Q: What surface of the target does the binder cover?

A: The target is a DUF3617 domain-containing protein from Betaproteobacteria. The binder, an 83-residue minibinder, lies along an exposed strand and covers neighbouring strands and loops. All structures and binding effects here are computed, and only experiments could confirm them.

Q: The target sequence is: MRRLLLLLTPVLAATAHASPVPAEAPIRMAGLWLMNTTPVGAAAQTSSFHICIGAPARDDVLAHPGSAVQNCREERWSKDEHYTYYQASCEAKGGNAGVEARFAGDFKYNFQGEVTMTIASQAGAAEVTRMEIDGRRLAPCRGGLPEGRFLIKGQDGVGNLNLGEPIRQPAR

The starting binder, our first incumbent, is: MKLYKITFDIEMNSKGGKEYLRIKTPYIVELSEKNAKELKEELIEAVEEFIEDVKKNPEKMERLTMSFFTKVQKLIQKYLKKN

Backbone model:
């Protein structure tokens, strides 16, 4: 009677090589985009803005997905069948920051993403923050301002801040 | 305690292929009158810093906008905790 023990092949090496492959930073198609940002956490509110992207250029947000960081090093973009990934080591106020992001979508009509920042402090404990980002292209850009000009509109005071009073009183 | 609507109406244009930026989303908060006044003062400073930063680095306008929202939300949370 031959007792042949089936060798459990070490499959771990094969799975290690099934990781995402290198990619380039995604670039949004030109047009008018509605952008939403939502911190992950209790009582978080979504912040929204429109932005008109007029010409193909390096996308400053998608090239560096982390907010409140600068001087990013070891930047890596990669992708698999479902997602585009970003990793970097950056500088933030108070120390080094690890930035990780994951995006889905075509960047032509829409995308969704999640950005995680891990900020190490001199006090020892790491601070982890997470933000959801999404964008939708609504229309072509129209009637833009002349290049290099800033138009700041406002109401009362710093122009754009209204607390405790309606912008327009209801008719009675 | 009153219910406050915080509205930003900022339009900017910059070099780098962006024609304008418009911030529209209001924040809805419930605060005492004292905390609303203090929050307003800090928000004015945050807006002034944001505008200055965009003027100095217009190519970073969108990134600076996202950082500005992060600062605004932190300020709001600070005053909600004080209620």
């Amino acid at each position: 009677m031959r007792r042949l023990l089936l060798l459990l092949t070490p499959v771990l090496a094969a799975t290690a090589h099934a990781s995402p492959v290198p990619a380039e930073a995604p670039i949004r198609m030109a047009g008018l985009w509605l952008m939403n940002t939502t911190p992950v956490g209790a009582a978080a509110q979504t912040s929204s803005f429109h932005i008109c992207i007029g010409a193909p250029a390096r996308d400053d947000v998608l090239a560096h997905p982390g907010s409140a960081v600068q001087n990013c090093r070891e930047e890596r973009w990669s992708k698999d069948e479902h997602y585009t990934y970003y990793q970097a080591s950056c500088e933030a106020k108070g120390g080094n920051a690890g930035v990780e992001a994951r995006f889905a979508g075509d960047f032509k009509y829409n995308f969704q993403g999640e950005v995680t920042m891990t900020i190490a402090s001199q006090a020892g404990a790491a601070e982890v923050t997470r933000m959801e980002i999404d964008g939708r292209r609504l229309a072509p850009c129209r009637g833009g301002l002349p290049e290099g000009r800033f138009l700041i509109k406002g109401q009362d005071g710093v122009g754009n801040l209204n607390l405790g009073e309606p912008i327009r009183q209801p008719a009675r | 305690m009153k219910l406050y609507k915080i509205t930003f109406d900022i339009e900017m244009n910059s070099k780098g292929g962006k024609e304008y930026l418009r911030i529209k989303t209001p924040y809805i908060v419930e605060l005492s009158e004292k905390n609303a006044k203090e929050l307003k003062e800090e928000l004015i400073e945050a807006v002034e810093e944001f505008i200055e930063d965009v003027k100095k680095n217009p190519e970073k306008m969108e990134r600076l906008t996202m950082s500005f929202f992060t600062k605004v939300q932190k300020l709001i949370q600070k005053y909600l905790k004080k209620n």

Each step mutates the incumbent, the best binder so far. What do P58L and Q77L do?

A: The binder's loop residue P58 rests on target F150, while Q77, in helix 2, grazes target A43. Predicted affinity falls sharply, and no reliable pose emerges. Losing proline may loosen the loop, but the two effects cannot be separated.

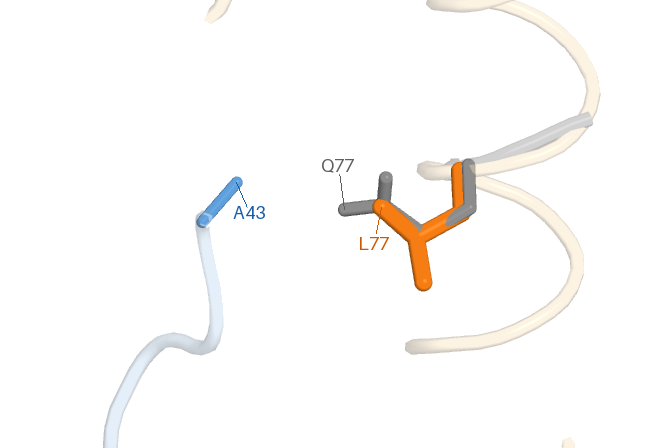
Q77L near target A43, with the old side chain gray, the new one orange and target residues blue. The close-ups each come from a single predicted structure, whose polar contacts are dashed; some don't hold up in repeat predictions, and the text doesn't count them.

Q: And F69L?

A: F69, in helix 2, packs against target S47 and F49. The mutation is predicted to stabilize the complex and joins the incumbent. Leucine keeps both partners, although binder M66 loses target T37. A smaller hydrophobic side chain probably fits this strand surface more comfortably.

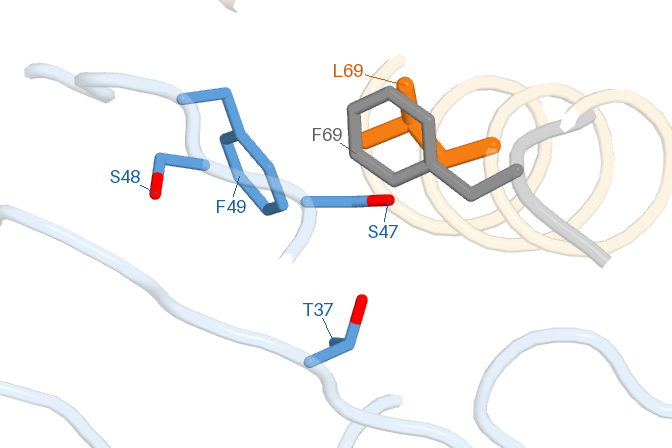
F69L with target T37, S47, S48 and F49.

Q: What about E19L with I28V?

A: Loop residue E19 touches target C52, and the backbone of I28, in strand 2, hydrogen-bonds to target Q45. The pair is predicted to destabilize the complex greatly, leaving no dependable pose. Valine could make the same backbone bond, so that contact offers no explanation.

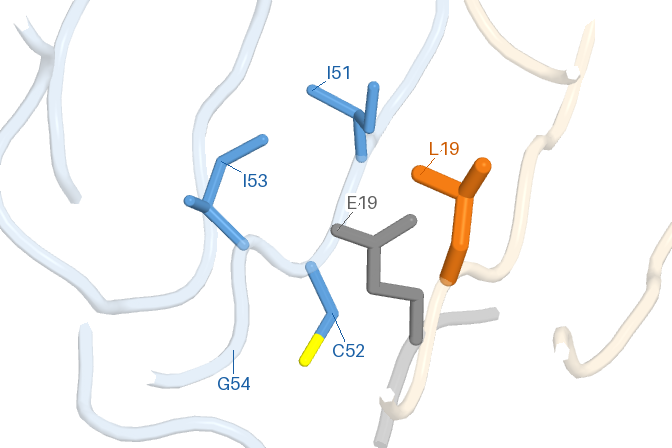
E19L with target I51, C52, I53 and G54.

Q: K5R with Q77N?

A: K5, in strand 1, brushes target L161 and N162, and Q77 brushes target A42 and A43. Predicted affinity falls steeply, and the binder cannot be placed with confidence. Such light contacts do not explain why these conservative swaps cost so much.

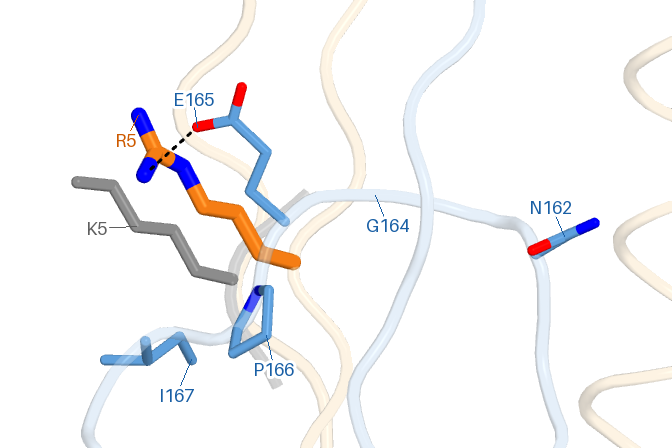
K5R with target N162, G164, E165, P166 and I167.

Q: How do K5E and L21F fare?

A: K5 has those same light contacts, while L21, in strand 2, sits against target F49 and I51. Predicted affinity falls a long way, with no credible pose. Phenylalanine may crowd that patch, though the charge reversal could also matter.

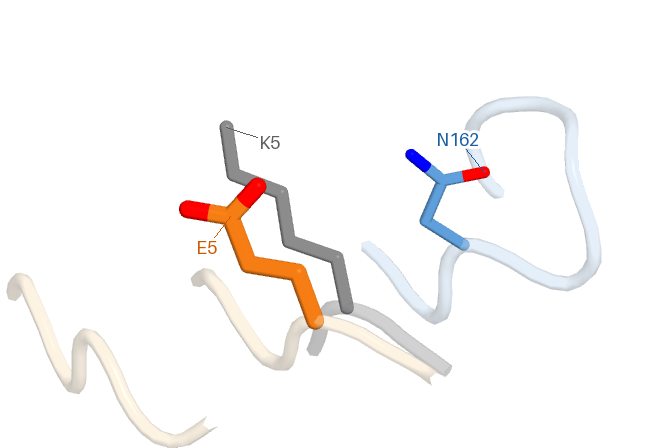
K5E near target N162.

Q: What does L3V do?

A: L3, in strand 1, has no stable contact with the target. The change is predicted to destabilize the complex severely. Yet valine packs on target I167 and forms a backbone hydrogen bond with it, while binder L43 gains target L161. These added contacts do not account for the loss.

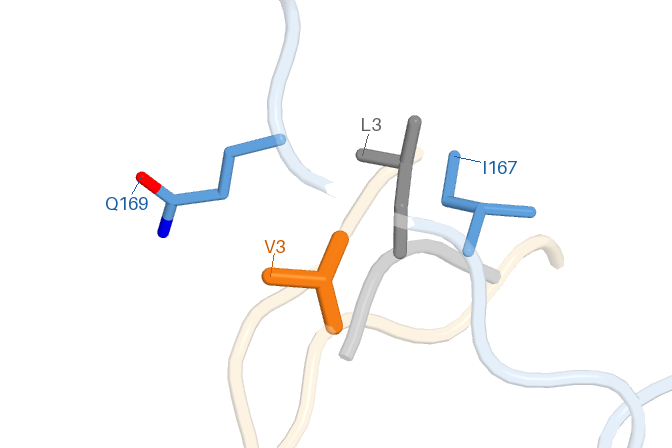
L3V with target I167 and Q169.

Q: F8A with I28Y?

A: F8, in strand 1, has no lasting target partner, and I28 makes its backbone bond to target Q45. Predicted affinity falls. Alanine skims target N160 and L161, and tyrosine packs on target I167 without the Q45 bond. Losing that bond, or the ring's support for the binder's fold, may be responsible.

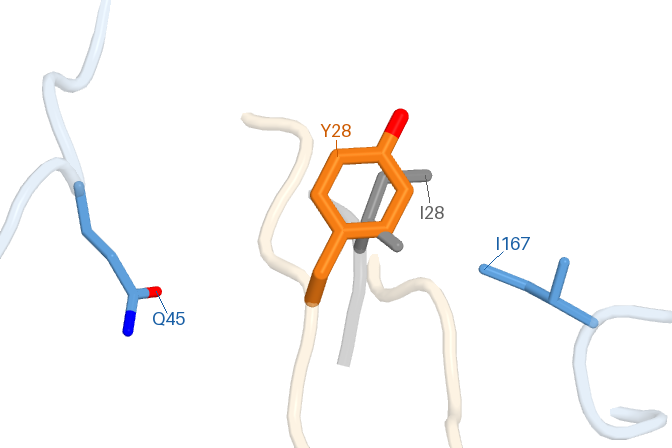
I28Y with target Q45 and I167.

Q: What happens with T7E?

A: T7, in strand 1, only just reaches target N160. Predicted affinity falls heavily, and no trustworthy pose remains. Branched threonine favors strands more than glutamate does, so the cost may lie in the binder's own structure.

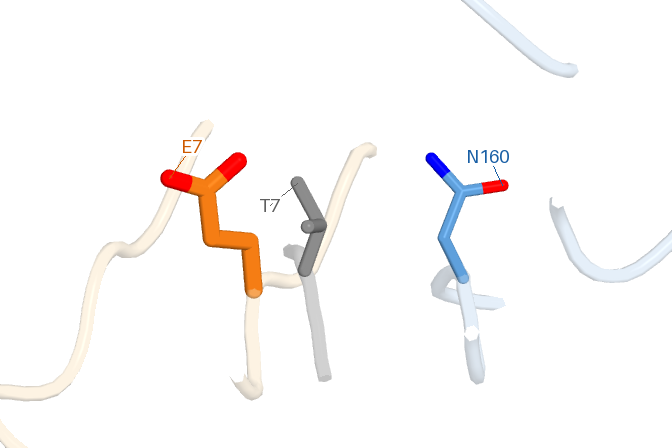
T7E near target N160.

Q: And D9S?

A: D9, in strand 1, packs on target K153 and pairs with its backbone. This mutation is predicted to destabilize the complex strongly. Serine loses K153 and merely grazes target G159 and N160. Aspartate's negative charge may have helped hold the strand beside the lysine.

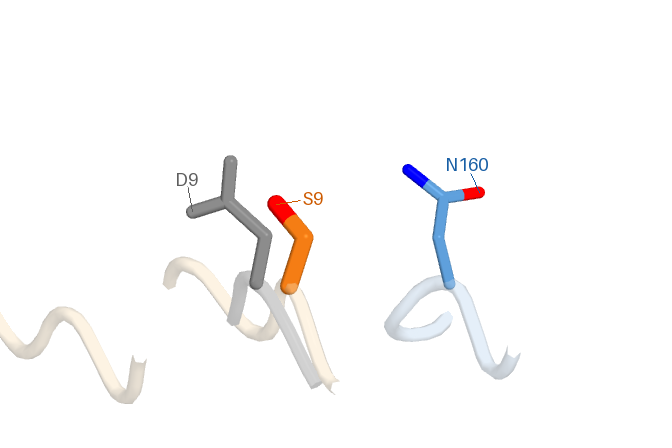
D9S near target N160.

Q: What about Y4F with Y20N?

A: Y4, in strand 1, has no consistent contact in the incumbent. Y20, in strand 2, pairs backbones with target C52 and packs against it and G144. Predicted affinity falls drastically, and the pose becomes uncertain. Asparagine probably cannot replace the ring's packing, although Y4F may contribute.

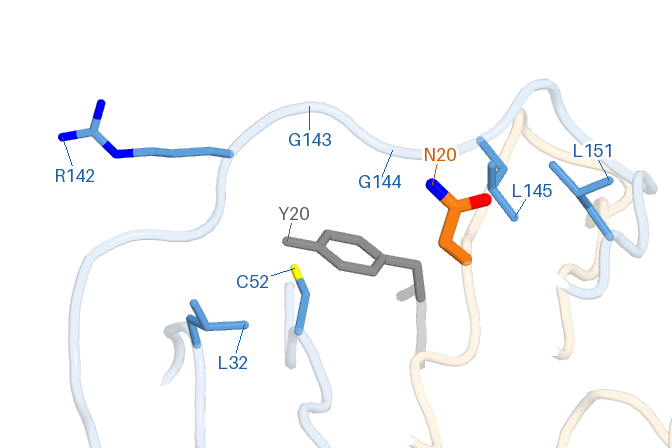
Y20N with target L32, C52, R142, L145 and L151.

Q: K18Y with L69K?

A: Loop residue K18 lightly touches target C52, I53 and G54, while L69 lies on target S47 and F49. Together they are predicted to destabilize the complex badly, with no convincing pose. A charge against F49 is a plausible cause, but neither mutation is tested alone.

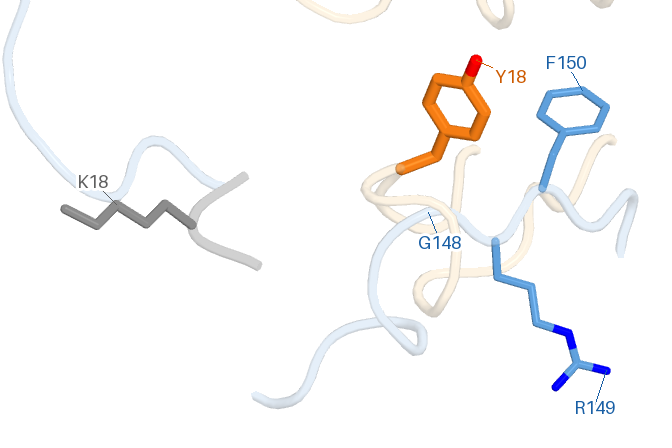
K18Y with target G148, R149 and F150.

Q: How about P26T with M66I?

A: P26, in strand 2, grazes target Q45. M66, in helix 2, packs on target F49, V61, P65 and I133. Predicted affinity rises sharply, and both mutations are carried forward.

The pose shifts. T26 still only grazes Q45, while I66 contacts target F49, V61 and M131. Binder K24 and T25 gain hydrogen bonds to the backbones of target S48 and T46, respectively, and binder I28 reaches target I167. Removing proline may let the strands pair more fully, and isoleucine may suit the hydrophobic patch, but the credit cannot be divided.

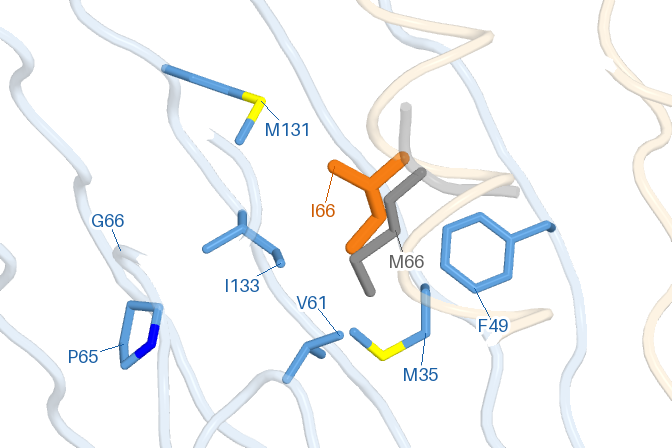
M66I with target M35, F49, V61, P65, M131 and I133.

Q: L43R with E62M?

A: L43, in helix 1, brushes target L161. E62, in helix 2, forms a salt bridge with target R28 and packs on target F49, I51 and V61. Predicted affinity falls far, and no pose is well supported. Methionine cannot keep the salt bridge, and arginine may disturb hydrophobic packing; either could be the cause.

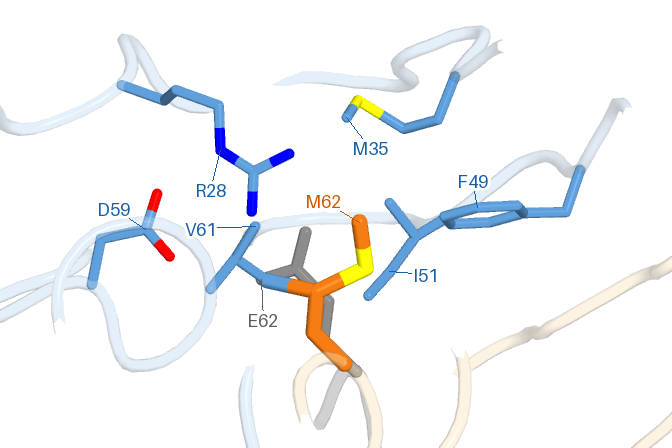
E62M with target R28, F49, I51, D59 and V61.

Q: What does A36E do?

A: A36, in helix 1, makes marginal contact with target L163. Predicted affinity is essentially unchanged, so the incumbent stays. Glutamate skims target G164, and binder N13 gains a hydrogen bond to the backbone of target P146. Position 36 is probably exposed enough to tolerate a charge.

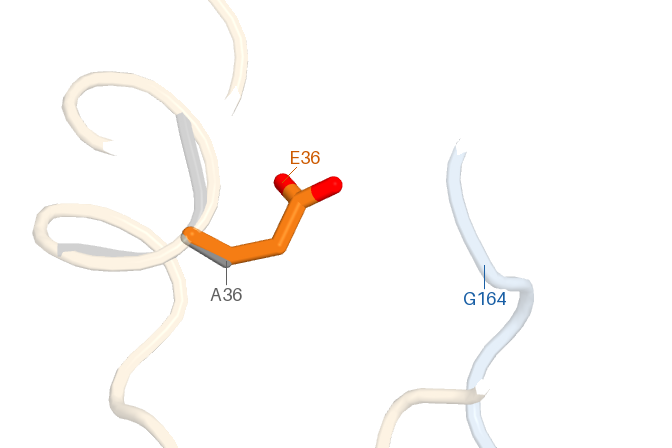
A36E near target G164.

Q: And L3V with L80Q?

A: In the current incumbent, L3 packs on target I167 and pairs with its backbone. L80, in helix 2, grazes target A43. The pair is predicted to stabilize the complex and is kept.

V3 now brushes target V158 and G159 instead, while Q80 stays near A43. Binder R63 gains target D60 and H64, and target L161 trades binder F8 and I44 for I6. Glutamine may suit an exposed helix end. Since L3V alone lowers predicted affinity in the earlier design, the difference could come from L80Q or from the intervening mutations.

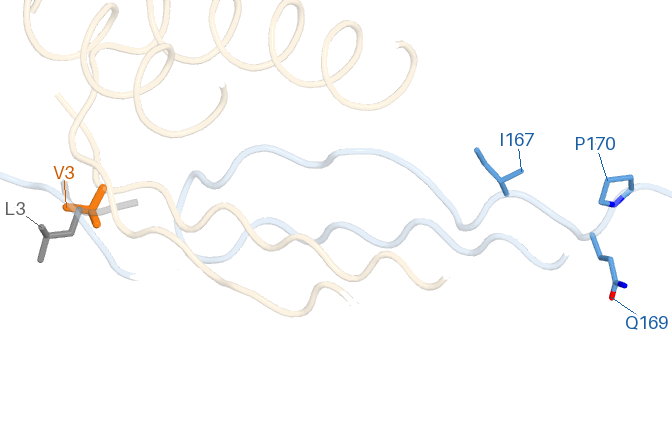
L3V with target I167, Q169 and P170.

Q: What about K40V?

A: K40, in helix 1, packs on target L161 and N162 and hydrogen-bonds to the N162 backbone. Predicted affinity falls. Valine touches target L163 instead, and binder I6 and R63 lose the contacts just gained. Valine probably lacks the reach and polar tip this loop needs.

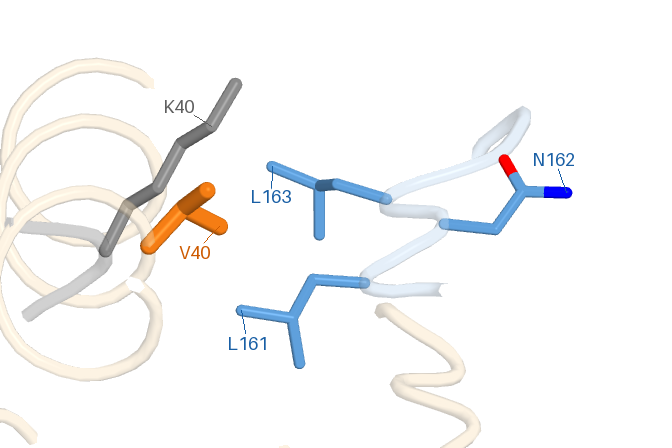
K40V with target L161, N162 and L163.

Q: Which design is best overall?

A: The one carrying L3V, P26T, M66I, F69L and L80Q. Its interface is modelled confidently, and its predicted affinity is far above the start's. Its sequence is: MKVYKITFDIEMNSKGGKEYLRIKTTYIVELSEKNAKELKEELIEAVEEFIEDVKKNPEKMERLTISFLTKVQKLIQKYQKKN

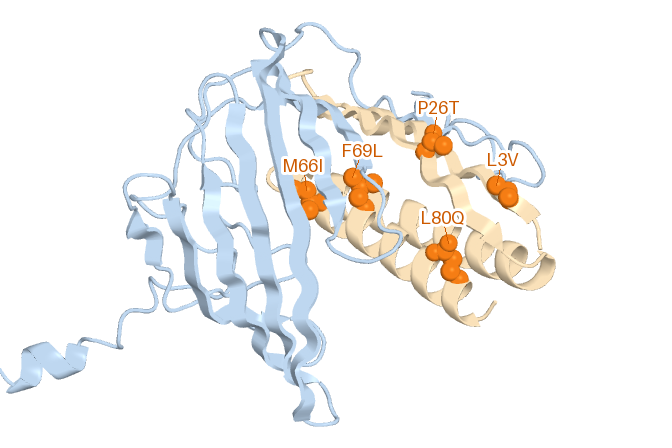
The final complex, with the target pale blue, the binder pale orange and the mutated side chains as orange spheres.

Q: What does this target want from a binder?

A: The predictions favor a binder strand, residues 20 to 28, hydrogen-bonded along target Q45 to C52, with aromatic Y20 against target L32 and L145. Target F49 is the hydrophobic centre, covered by binder residues including L21, I23, I66 and L69. Leucine is preferred to phenylalanine at 69, and threonine at 26 with isoleucine at 66 is preferred to proline with methionine.

Around that centre, they favor acidic E62 facing target R28, long K40 reaching target N162, and hydrophobic I6 and L39 on target L161. They argue against T7E, D9S and K40V. Proline at 26, a small polar residue at 20, a charge at 69 and loss of the acid at 62 also look risky, though that evidence comes only from paired mutations.